# Redesigning an Antibody Fv Against a Polyketide Cyclase

The target is a polyketide cyclase from Branchiibius, and the sequence may be one domain of it.

Target sequence: MRRQVAVRGDAPLEVAWHRYVDLDAWPDWSPQIRGVLCDQRTLAPGLRGTVQGLLGVGVPFEVLSVDTAARQWVWRASLLGSAVEMTHLLRTDGDQTVATLIAEGPAIVVLPYLPLATVALGRLTRA

Starting design (VH, then VL, each numbered sequentially): VH: EVQLQQSGAELVRPGASVKLSCTTSGFTSTIPIIHWVKQRPEQGLEWIGRLNLLSGIAKYDPKFQGKATITVDTSSNTAYLHLSSLTSEDTAVYYCDGPPTRGAMQYWGPGTSVTVSS VL: DIVMTQSPSSLTVTTGEKVTMTCKSSQSLTDPYIGLNFLTWYQQKPGQSPKLLIYWGSTRASGVPDRFTGSGSGTDFTLSISGVQAEDLAVYYCQNNIQYPRTFGAGTKLELK

The predicted pose of the binder on its target:
Amino acid sequence: MRRQVAVRGDAPLEVAWHRYVDLDAWPDWSPQIRGVLCDQRTLAPGLRGTVQGLLGVGVPFEVLSVDTAARQWVWRASLLGSAVEMTHLLRTDGDQTVATLIAEGPAIVVLPYLPLATVALGRLTRA
Amino acid sequence: EVQLQQSGAELVRPGASVKLSCTTSGFTSTIPIIHWVKQRPEQGLEWIGRLNLLSGIAKYDPKFQGKATITVDTSSNTAYLHLSSLTSEDTAVYYCDGPPTRGAMQYWGPGTSVTVSS
Amino acid sequence: DIVMTQSPSSLTVTTGEKVTMTCKSSQSLTDPYIGLNFLTWYQQKPGQSPKLLIYWGSTRASGVPDRFTGSGSGTDFTLSISGVQAEDLAVYYCQNNIQYPRTFGAGTKLELK
């Protein structure tokens, strides 16, 4: 299953981008993330780690690509024993930033994730 | 190629404050995270904290909360370490560590010596 | 906070010898999901800034000679130097990279006779 959500907000594009790039910032905008186990704190291709979710749930991940010029990055997470691939894009639209997430994986994982992702992207793009 | 430049040695009195700088250059894929490390004479390394140069978000060792504040000047890619209420225990060399590459912190500044004496 | 304990505090050796030093953490530095060891070794030569030596417990940084070997997992890690050379005179520090604060060990000082 492949689904897309897009959210716009007033944060400058560069501010929203560094919220993706700084793994220590993820808990500040994503309410389902308590922290990230990773020895690097800056987003990079091939980066591997574990997202620390609610109730002590760990989510292994790998960053597949980071394209700073295109403001796009792709990662894969293992949720409920299934891989979900997530593509993140940022673009400007007038004075606002539009954050797009494309999620691909089993429907049982993707569909419940979309509302949570929508909330998180609202916080990512908030000034 | 990649360089971290730190401000010069400081001689200061107890109770004063000091502001140390760390400027990055030569980065082609800017990784905007700077760490600060303290090394007292005849002692080991102590991690103070880190700063994201773009967001201004810092994380600290609890031992340094109230003592150290890390800030950024976004226009110059310069991080600052502010040390307050200086005592003799603050006499040390302070290193900034440049943006980490995959798996490691590769780039260390030359260090700034701070001497606190009456 | 994770306490990092290094031993011995110092070693005196001659060139050509093999040395081994240890780093023990108060909590596991191994991610139980992906198996990575979040332990870093640094070398600090006299009068110099620290230099990255080993990351992920066993991976040599760029430019680090093959005589440096990192090993271990969980709470117990080892740095070995086979065939110590004069330029290896330094203090060696381990650091936890699994959580904040990123605590260091007290160091192992390598001296040459």

Every structure and every binding outcome below is a computed estimate, which only experiments could confirm.

1. What happens when VL Phe38, in the first light-chain loop (CDR-L1), is shortened and stripped of its ring by the substitution Phe38 to Ile? The design is inferior by the score, so the starting design remains the working design. Phe38 packs against the target's Leu37 and Cys38, a largely nonpolar patch. The model gives no reliable placement for Ile38, so its contacts cannot be read. One inference is that this patch favors the broad, flat face of an aromatic ring, which isoleucine lacks.

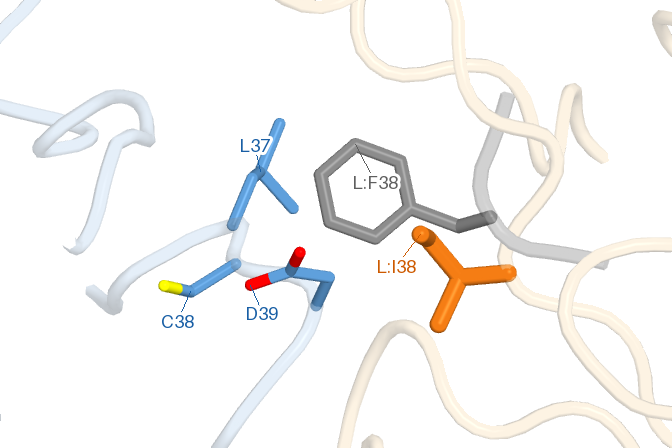
Close-up of VL Phe38 to Ile, with target residues Leu37, Cys38 and Asp39 drawn. Throughout, dashed lines are the polar contacts of just the one model drawn; a bond that most other predictions lack is treated as absent in the text.

2. And if the same VL position is cut back almost to the backbone, Phe38 to Ala? The predicted effect is again negative, and the working design does not change. The ring that covers the target's Leu37 and Cys38 is replaced by a single methyl group, whose position the model also leaves uncertain. The result fits the same inference as before: without an aromatic side chain, less nonpolar surface is likely to be covered here.

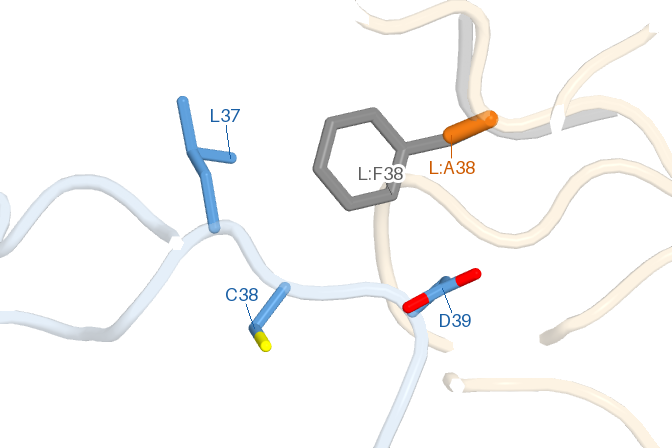
Close-up of VL Phe38 to Ala, laid onto the earlier design's pose, with target residues Leu37, Cys38 and Asp39 drawn.

3. Can a tyrosine stand in for a charged residue in the second heavy-chain loop (CDR-H2), through VH Arg50 to Tyr? By the score this design is inferior, and it is set aside. Arg50 forms salt bridges with two target acids, Asp22 and Asp24, and also lies against Asp24. Tyrosine carries no positive charge to offer them, which probably explains the loss, although the model does not place Tyr50 dependably enough to show what replaces those contacts.

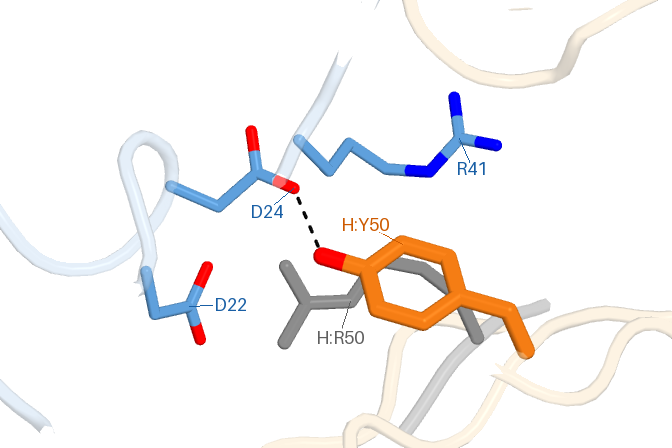
Close-up of VH Arg50 to Tyr, with target residues Asp22, Asp24 and Arg41 drawn.

4. Further along CDR-H2, what does a positive charge do in place of a greasy side chain, VH Ile57 to Lys? This design is far superior by the score and becomes the working design. Ile57 only grazes the target's Ala25 and Asp28, whereas Lys57 forms a salt bridge with Asp28. Pairing opposite charges is the likely source of the gain. Other contacts move too: VH Ile33, Leu54 and Pro99 now pack on Asp22, Val15 and Thr42 of the target, while VL Tyr33 leaves Pro60 and VL Trp56 leaves Asp39.

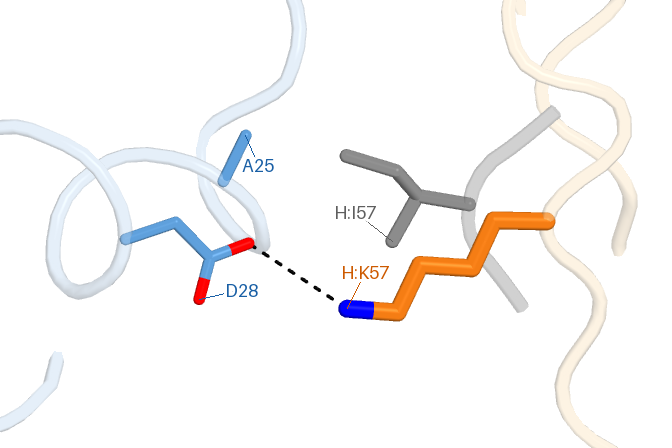
Close-up of VH Ile57 to Lys, with target residues Ala25 and Asp28 drawn.

5. Does a larger, aromatic side chain suit CDR-L1 at VL Leu36, changed here to Phe? The predicted effect is strongly negative, and the working design stays in place. Leu36 packs against the target's Arg48. Phe36 has no trustworthy position in the model, so the contacts do not show what goes wrong. The added bulk may simply be hard to fit at this spot, but that is a guess from size alone.

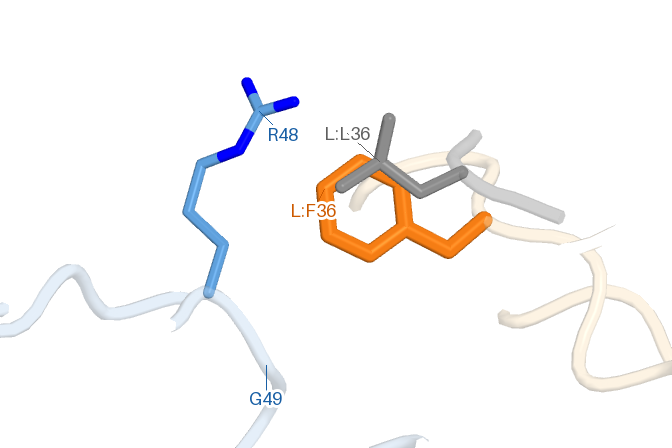
Close-up of VL Leu36 to Phe, with target residues Arg48 and Gly49 drawn.

6. How much of VL Tyr33, also in CDR-L1, can be removed, as in Tyr33 to Ser? The design is far inferior by the score and is not kept. Tyr33 packs on the target's Thr50 and Gly58, and its side chain hydrogen-bonds to the backbone of Gly56. Serine keeps a hydroxyl group but loses the ring, and the model cannot say with confidence where it lies. The likeliest reason is size: serine is too small to cover the same surface.

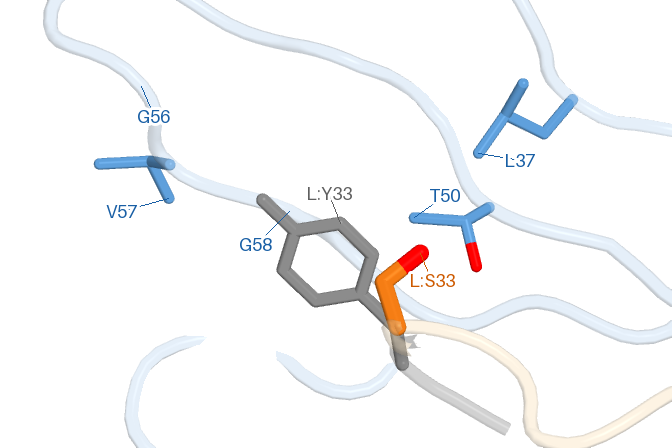
Close-up of VL Tyr33 to Ser, laid onto the earlier design's pose, with target residues Leu37, Thr50, Gly56, Val57 and Gly58 drawn.

7. What do three substitutions do together: VH Thr101 to Val in the third heavy-chain loop (CDR-H3), VL Phe38 to Tyr in CDR-L1, and VL Asn97 to Arg in the third light-chain loop (CDR-L3)? The combined design is superior by the score and becomes the working design. Tyr38 keeps the packing of Phe38 on the target's Leu37, Cys38 and Asp39, and its side chain adds a hydrogen bond to the backbone of Leu37. Arg97 still packs on Asp39, as Asn97 does, and gains a side-chain hydrogen bond to that residue's backbone. VH residue 101 has no lasting target contact before or after. The added polar contacts plausibly help, but no single substitution can be credited.

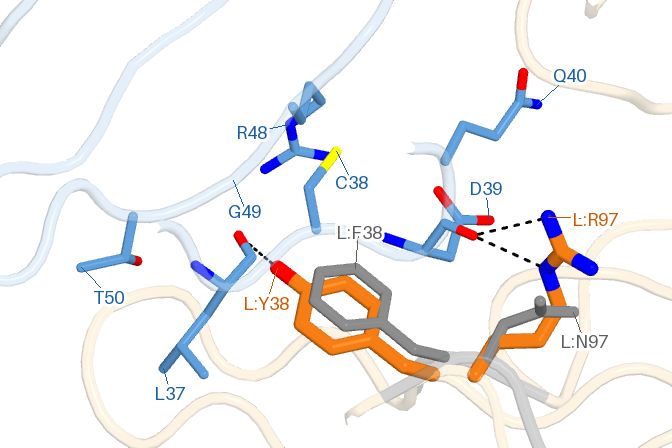
Close-up of VL Phe38 to Tyr and VL Asn97 to Arg, with target residues Leu37, Cys38, Asp39, Gln40, Arg48, Gly49 and Thr50 drawn.

8. In CDR-H2, what follows from deleting a whole side chain, VH Asn52 to Gly? The predicted effect is positive, and the design is carried forward. Asn52 hydrogen-bonds to the target's Asp22, while Gly52 hardly reaches it. Neighboring VH Ser55 now makes a hydrogen bond to Asp22, and VH Pro32 and Ile33 gain packing on Thr42 and Arg41. Against that, VH Lys59 no longer packs on Asp24, and VL Trp56 drops a hydrogen bond to Asp39. Perhaps the smaller residue gives its neighbors room, with Ser55 taking over the polar contact.

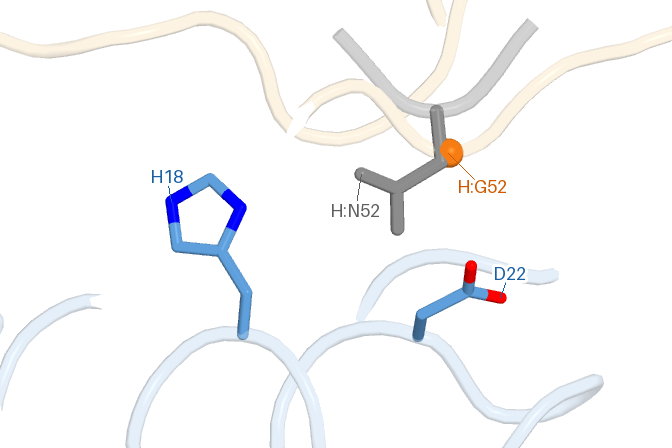
Close-up of VH Asn52 to Gly, with target residues His18 and Asp22 drawn.

9. Does the rigid proline at VH position 100, in CDR-H3, matter, or will Pro100 to Thr serve as well? The two designs are practically level by the score, so the working design is retained. Pro100 has only a marginal contact with the target's Gln40, and Thr100 has no stable contact at all. With so little at stake on either side, a near tie is unsurprising.

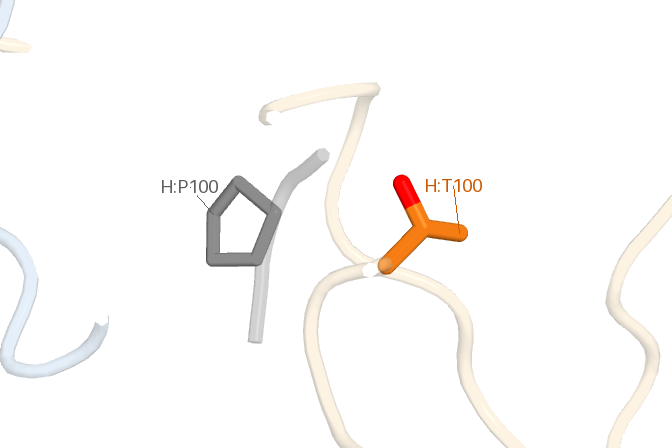
Close-up of VH Pro100 to Thr, with the old binder laid onto the new pose and no target residue close enough to be drawn.

10. What if three positively charged residues are replaced at once: VH Arg50 to Asp and VH Lys57 to Val in CDR-H2, with VL Arg97 to His in CDR-L3? This design is far inferior by the score, and the working design stands. Beforehand, Arg50 pairs with the target's Asp22 and Asp24, Lys57 with Asp28, and Arg97 with Asp39. Afterwards the binder sits differently: neither Asp50 nor Val57 holds a steady contact, and His97 only brushes Asp67 and Ala69. Losing positive charge opposite so many acids is a reasonable explanation, though the trial cannot divide the blame among the three.

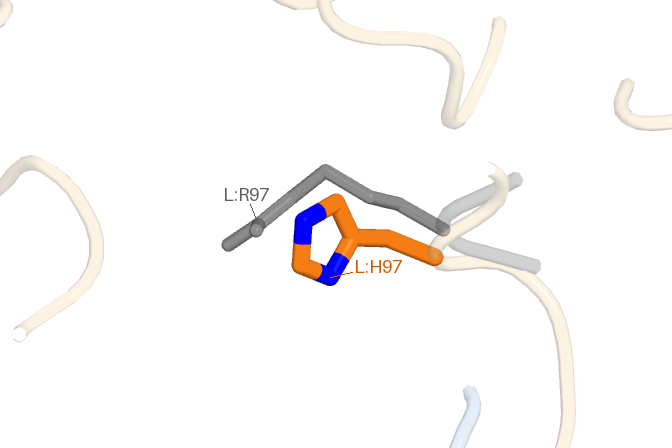
Close-up of VL Arg97 to His, with the old binder laid onto the new pose and no target residue close enough to be drawn.

11. In CDR-L3, how does an aromatic ring compare with a positive charge, VL Arg102 to Phe? The design is superior by the score and is the new working design. Arg102 lies close to the target's Arg41, one positive charge near another. Phe102 packs on Arg41 instead, so relief from repulsion probably contributes. Elsewhere, VL Trp56 regains a hydrogen bond to Asp39, while VL Arg97 loses its salt bridge with that same residue.

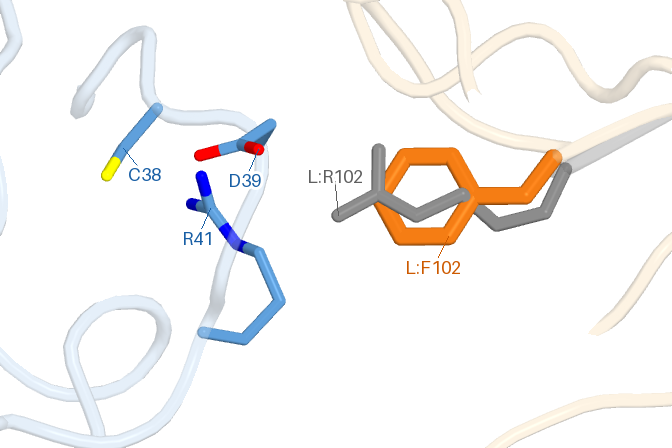
Close-up of VL Arg102 to Phe, with target residues Cys38, Asp39 and Arg41 drawn.

12. Will CDR-L3 accept a negative charge in place of a nonpolar side chain, VL Ile98 to Glu? The predicted effect is strongly negative, and the working design is unchanged. Ile98 touches the target's Leu37 only lightly, and Glu98 has no stable target contact. The pose also shifts, and VL Asp31 loses its packing on Leu37. A charged group is probably unwelcome near this nonpolar residue, but such a slight original contact does not by itself account for so large a drop.

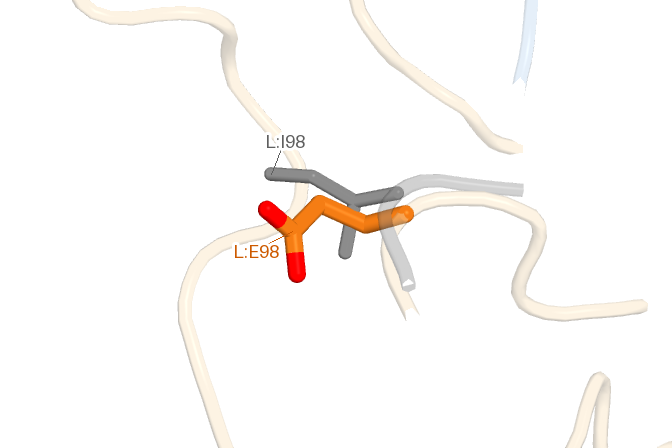
Close-up of VL Ile98 to Glu, with the old binder laid onto the new pose and no target residue close enough to be drawn.

13. Can a smaller, more polar residue do the work of VH Ile33, in the first heavy-chain loop (CDR-H1), through Ile33 to Thr? By the score there is little to separate the designs, and the working design is kept. Ile33 packs on the target's Asp22, Arg41 and Thr42. Thr33 still packs on Asp22 and hydrogen-bonds to Thr42, but gives up Arg41. A polar contact gained may roughly offset the packing lost.

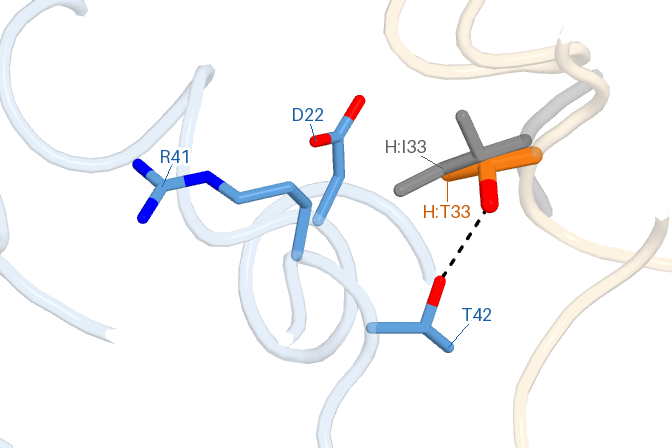
Close-up of VH Ile33 to Thr, with target residues Asp22, Arg41 and Thr42 drawn.

14. What does a bulky aromatic do at a small acidic position in CDR-L1, VL Asp31 to Phe? The design is far inferior by the score and goes no further. Asp31 packs on the target's Leu37 and hydrogen-bonds to Thr50. The side chain of phenylalanine cannot form that hydrogen bond, which may be part of the cost. The model offers no dependable position for Phe31, so the rest stays unexplained.

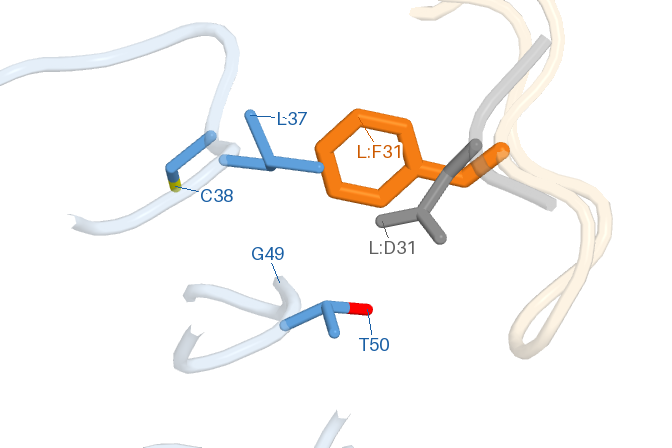
Close-up of VL Asp31 to Phe, with target residues Leu37, Cys38, Gly49 and Thr50 drawn.

15. Does a framework residue at the edge of the interface matter, as tested by VL Tyr55 to Asp? The predicted effect is strongly negative, and the working design holds. Tyr55 makes only slight contact with the target's Asp39, whereas Asp55 brings a second negative charge close to it. Repulsion is the likely problem. VH Lys57 gains packing on Asp28, but VH Thr30 loses His18, VH Ile33 loses Thr42 and VL Trp56 loses Arg48.

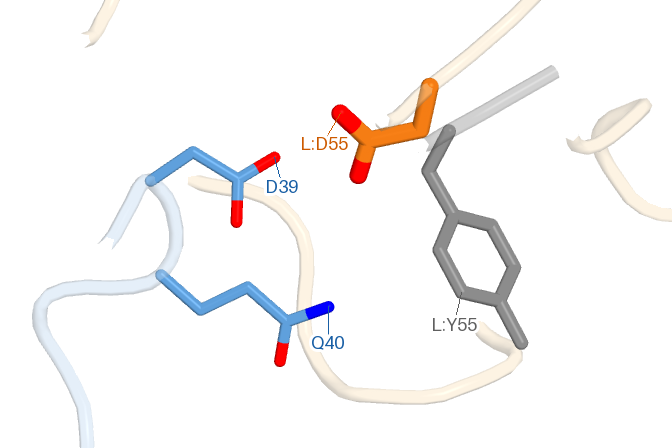
Close-up of VL Tyr55 to Asp, with target residues Asp39 and Gln40 drawn.

16. How does the interface take three substitutions at polar contacts: VH Arg50 to Tyr in CDR-H2, VL Asp31 to Asn in CDR-L1 and VL Tyr100 to His in CDR-L3? The design is far inferior by the score and is dropped. Arg50 holds the target's Asp22 and Asp24 through salt bridges, Asp31 contacts Leu37 and Thr50, and Tyr100 both packs on and hydrogen-bonds to Asp24. None of the replacements has a reliable position. Loss of the arginine's charge probably contributes, as the same substitution is unfavorable alone, but the shares of Asn31 and His100 remain unknown.

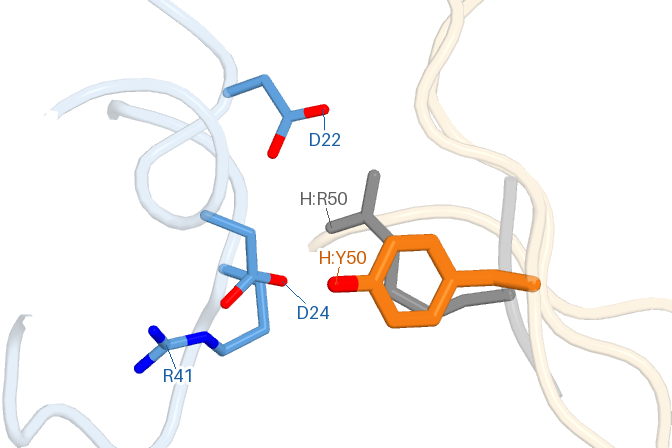
Close-up of VH Arg50 to Tyr, laid onto the earlier design's pose, with target residues Asp22, Asp24 and Arg41 drawn.

17. Can a new tyrosine make up for two changes nearby, in a design with VH Ile33 to Tyr, VH Arg50 to Asn and VL Tyr100 to Asn? This design too is far inferior by the score, and the working design remains. Tyr33 packs on the target's Asp22 and Arg41 and gains a hydrogen bond to Asp24, but no longer packs on Thr42. Asn50 and Asn100 keep no steady target contact, so the salt bridges to Asp22 and Asp24 vanish, along with Tyr100's contacts to Asp24. VH Ser55 also loses Asp22, and VH Lys57 its packing on Asp24. Asparagine's lack of charge at position 50 is a likely factor, though the three effects cannot be separated.

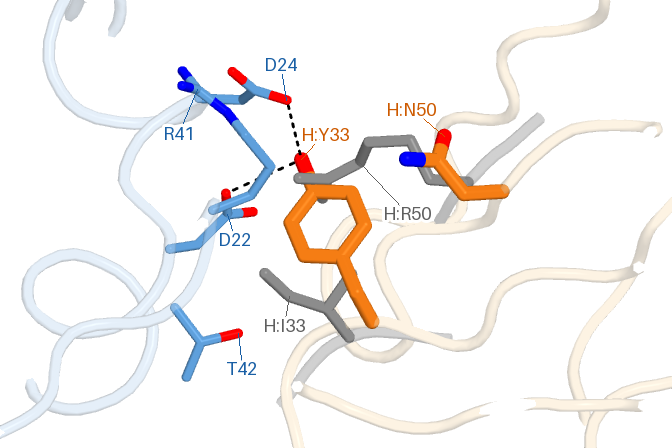
Close-up of VH Ile33 to Tyr and VH Arg50 to Asn, with target residues Asp22, Asp24, Arg41 and Thr42 drawn.

The best design overall is the one that emerges from the VL Arg102 to Phe substitution. It also carries VH Asn52 to Gly, Ile57 to Lys and Thr101 to Val, with VL Phe38 to Tyr and Asn97 to Arg, and it is far superior to the starting design by the score.

Final design (VH, then VL): VH: EVQLQQSGAELVRPGASVKLSCTTSGFTSTIPIIHWVKQRPEQGLEWIGRLGLLSGKAKYDPKFQGKATITVDTSSNTAYLHLSSLTSEDTAVYYCDGPPVRGAMQYWGPGTSVTVSS VL: DIVMTQSPSSLTVTTGEKVTMTCKSSQSLTDPYIGLNYLTWYQQKPGQSPKLLIYWGSTRASGVPDRFTGSGSGTDFTLSISGVQAEDLAVYYCQNRIQYPFTFGAGTKLELK

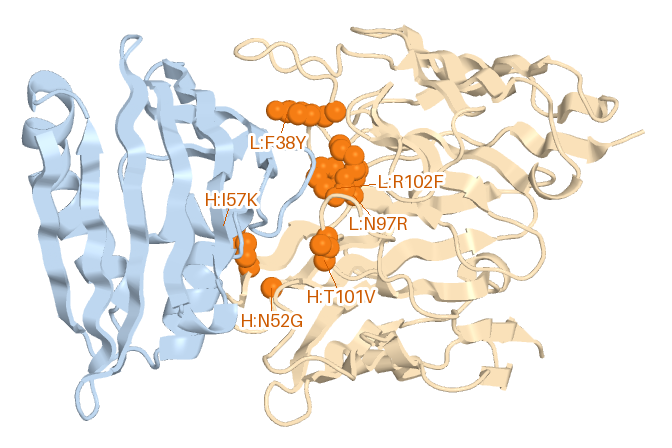
The whole final complex, with the target in pale blue, the binder in pale orange, and side chains that differ from the starting design as orange spheres.

What does this target want from a binder? Above all, the predictions favor positive charge from CDR-H2 facing the target's acids. VH Arg50 answers Asp22 and Asp24, and every replacement tried there, whether Tyr, Asp or Asn, scores worse, though only Tyr is tested alone. VH Lys57 answers Asp28, with a large predicted gain over Ile. At VH position 52, the predictions favor glycine over asparagine, with Ser55 contacting Asp22.

On the light chain, they favor an aromatic residue at position 38, against Leu37 and Cys38: Ile and Ala both score worse than Phe, while Tyr appears only within a favorable trio. They also favor keeping Tyr33 over Ser, Leu36 over Phe and Asp31 over Phe. At position 102, beside the target's Arg41, an aromatic ring is preferred to a positive charge. Arg97 and Tyr100 make sensible contacts with Asp39 and Asp24, but they are tested only in combinations, so their separate value is unsettled.

The main thing to avoid is negative charge near the target's acids or its nonpolar Leu37, as VL Tyr55 to Asp and Ile98 to Glu suggest. VH Ile33 and Pro100 look more forgiving, since threonine scores about the same at either one.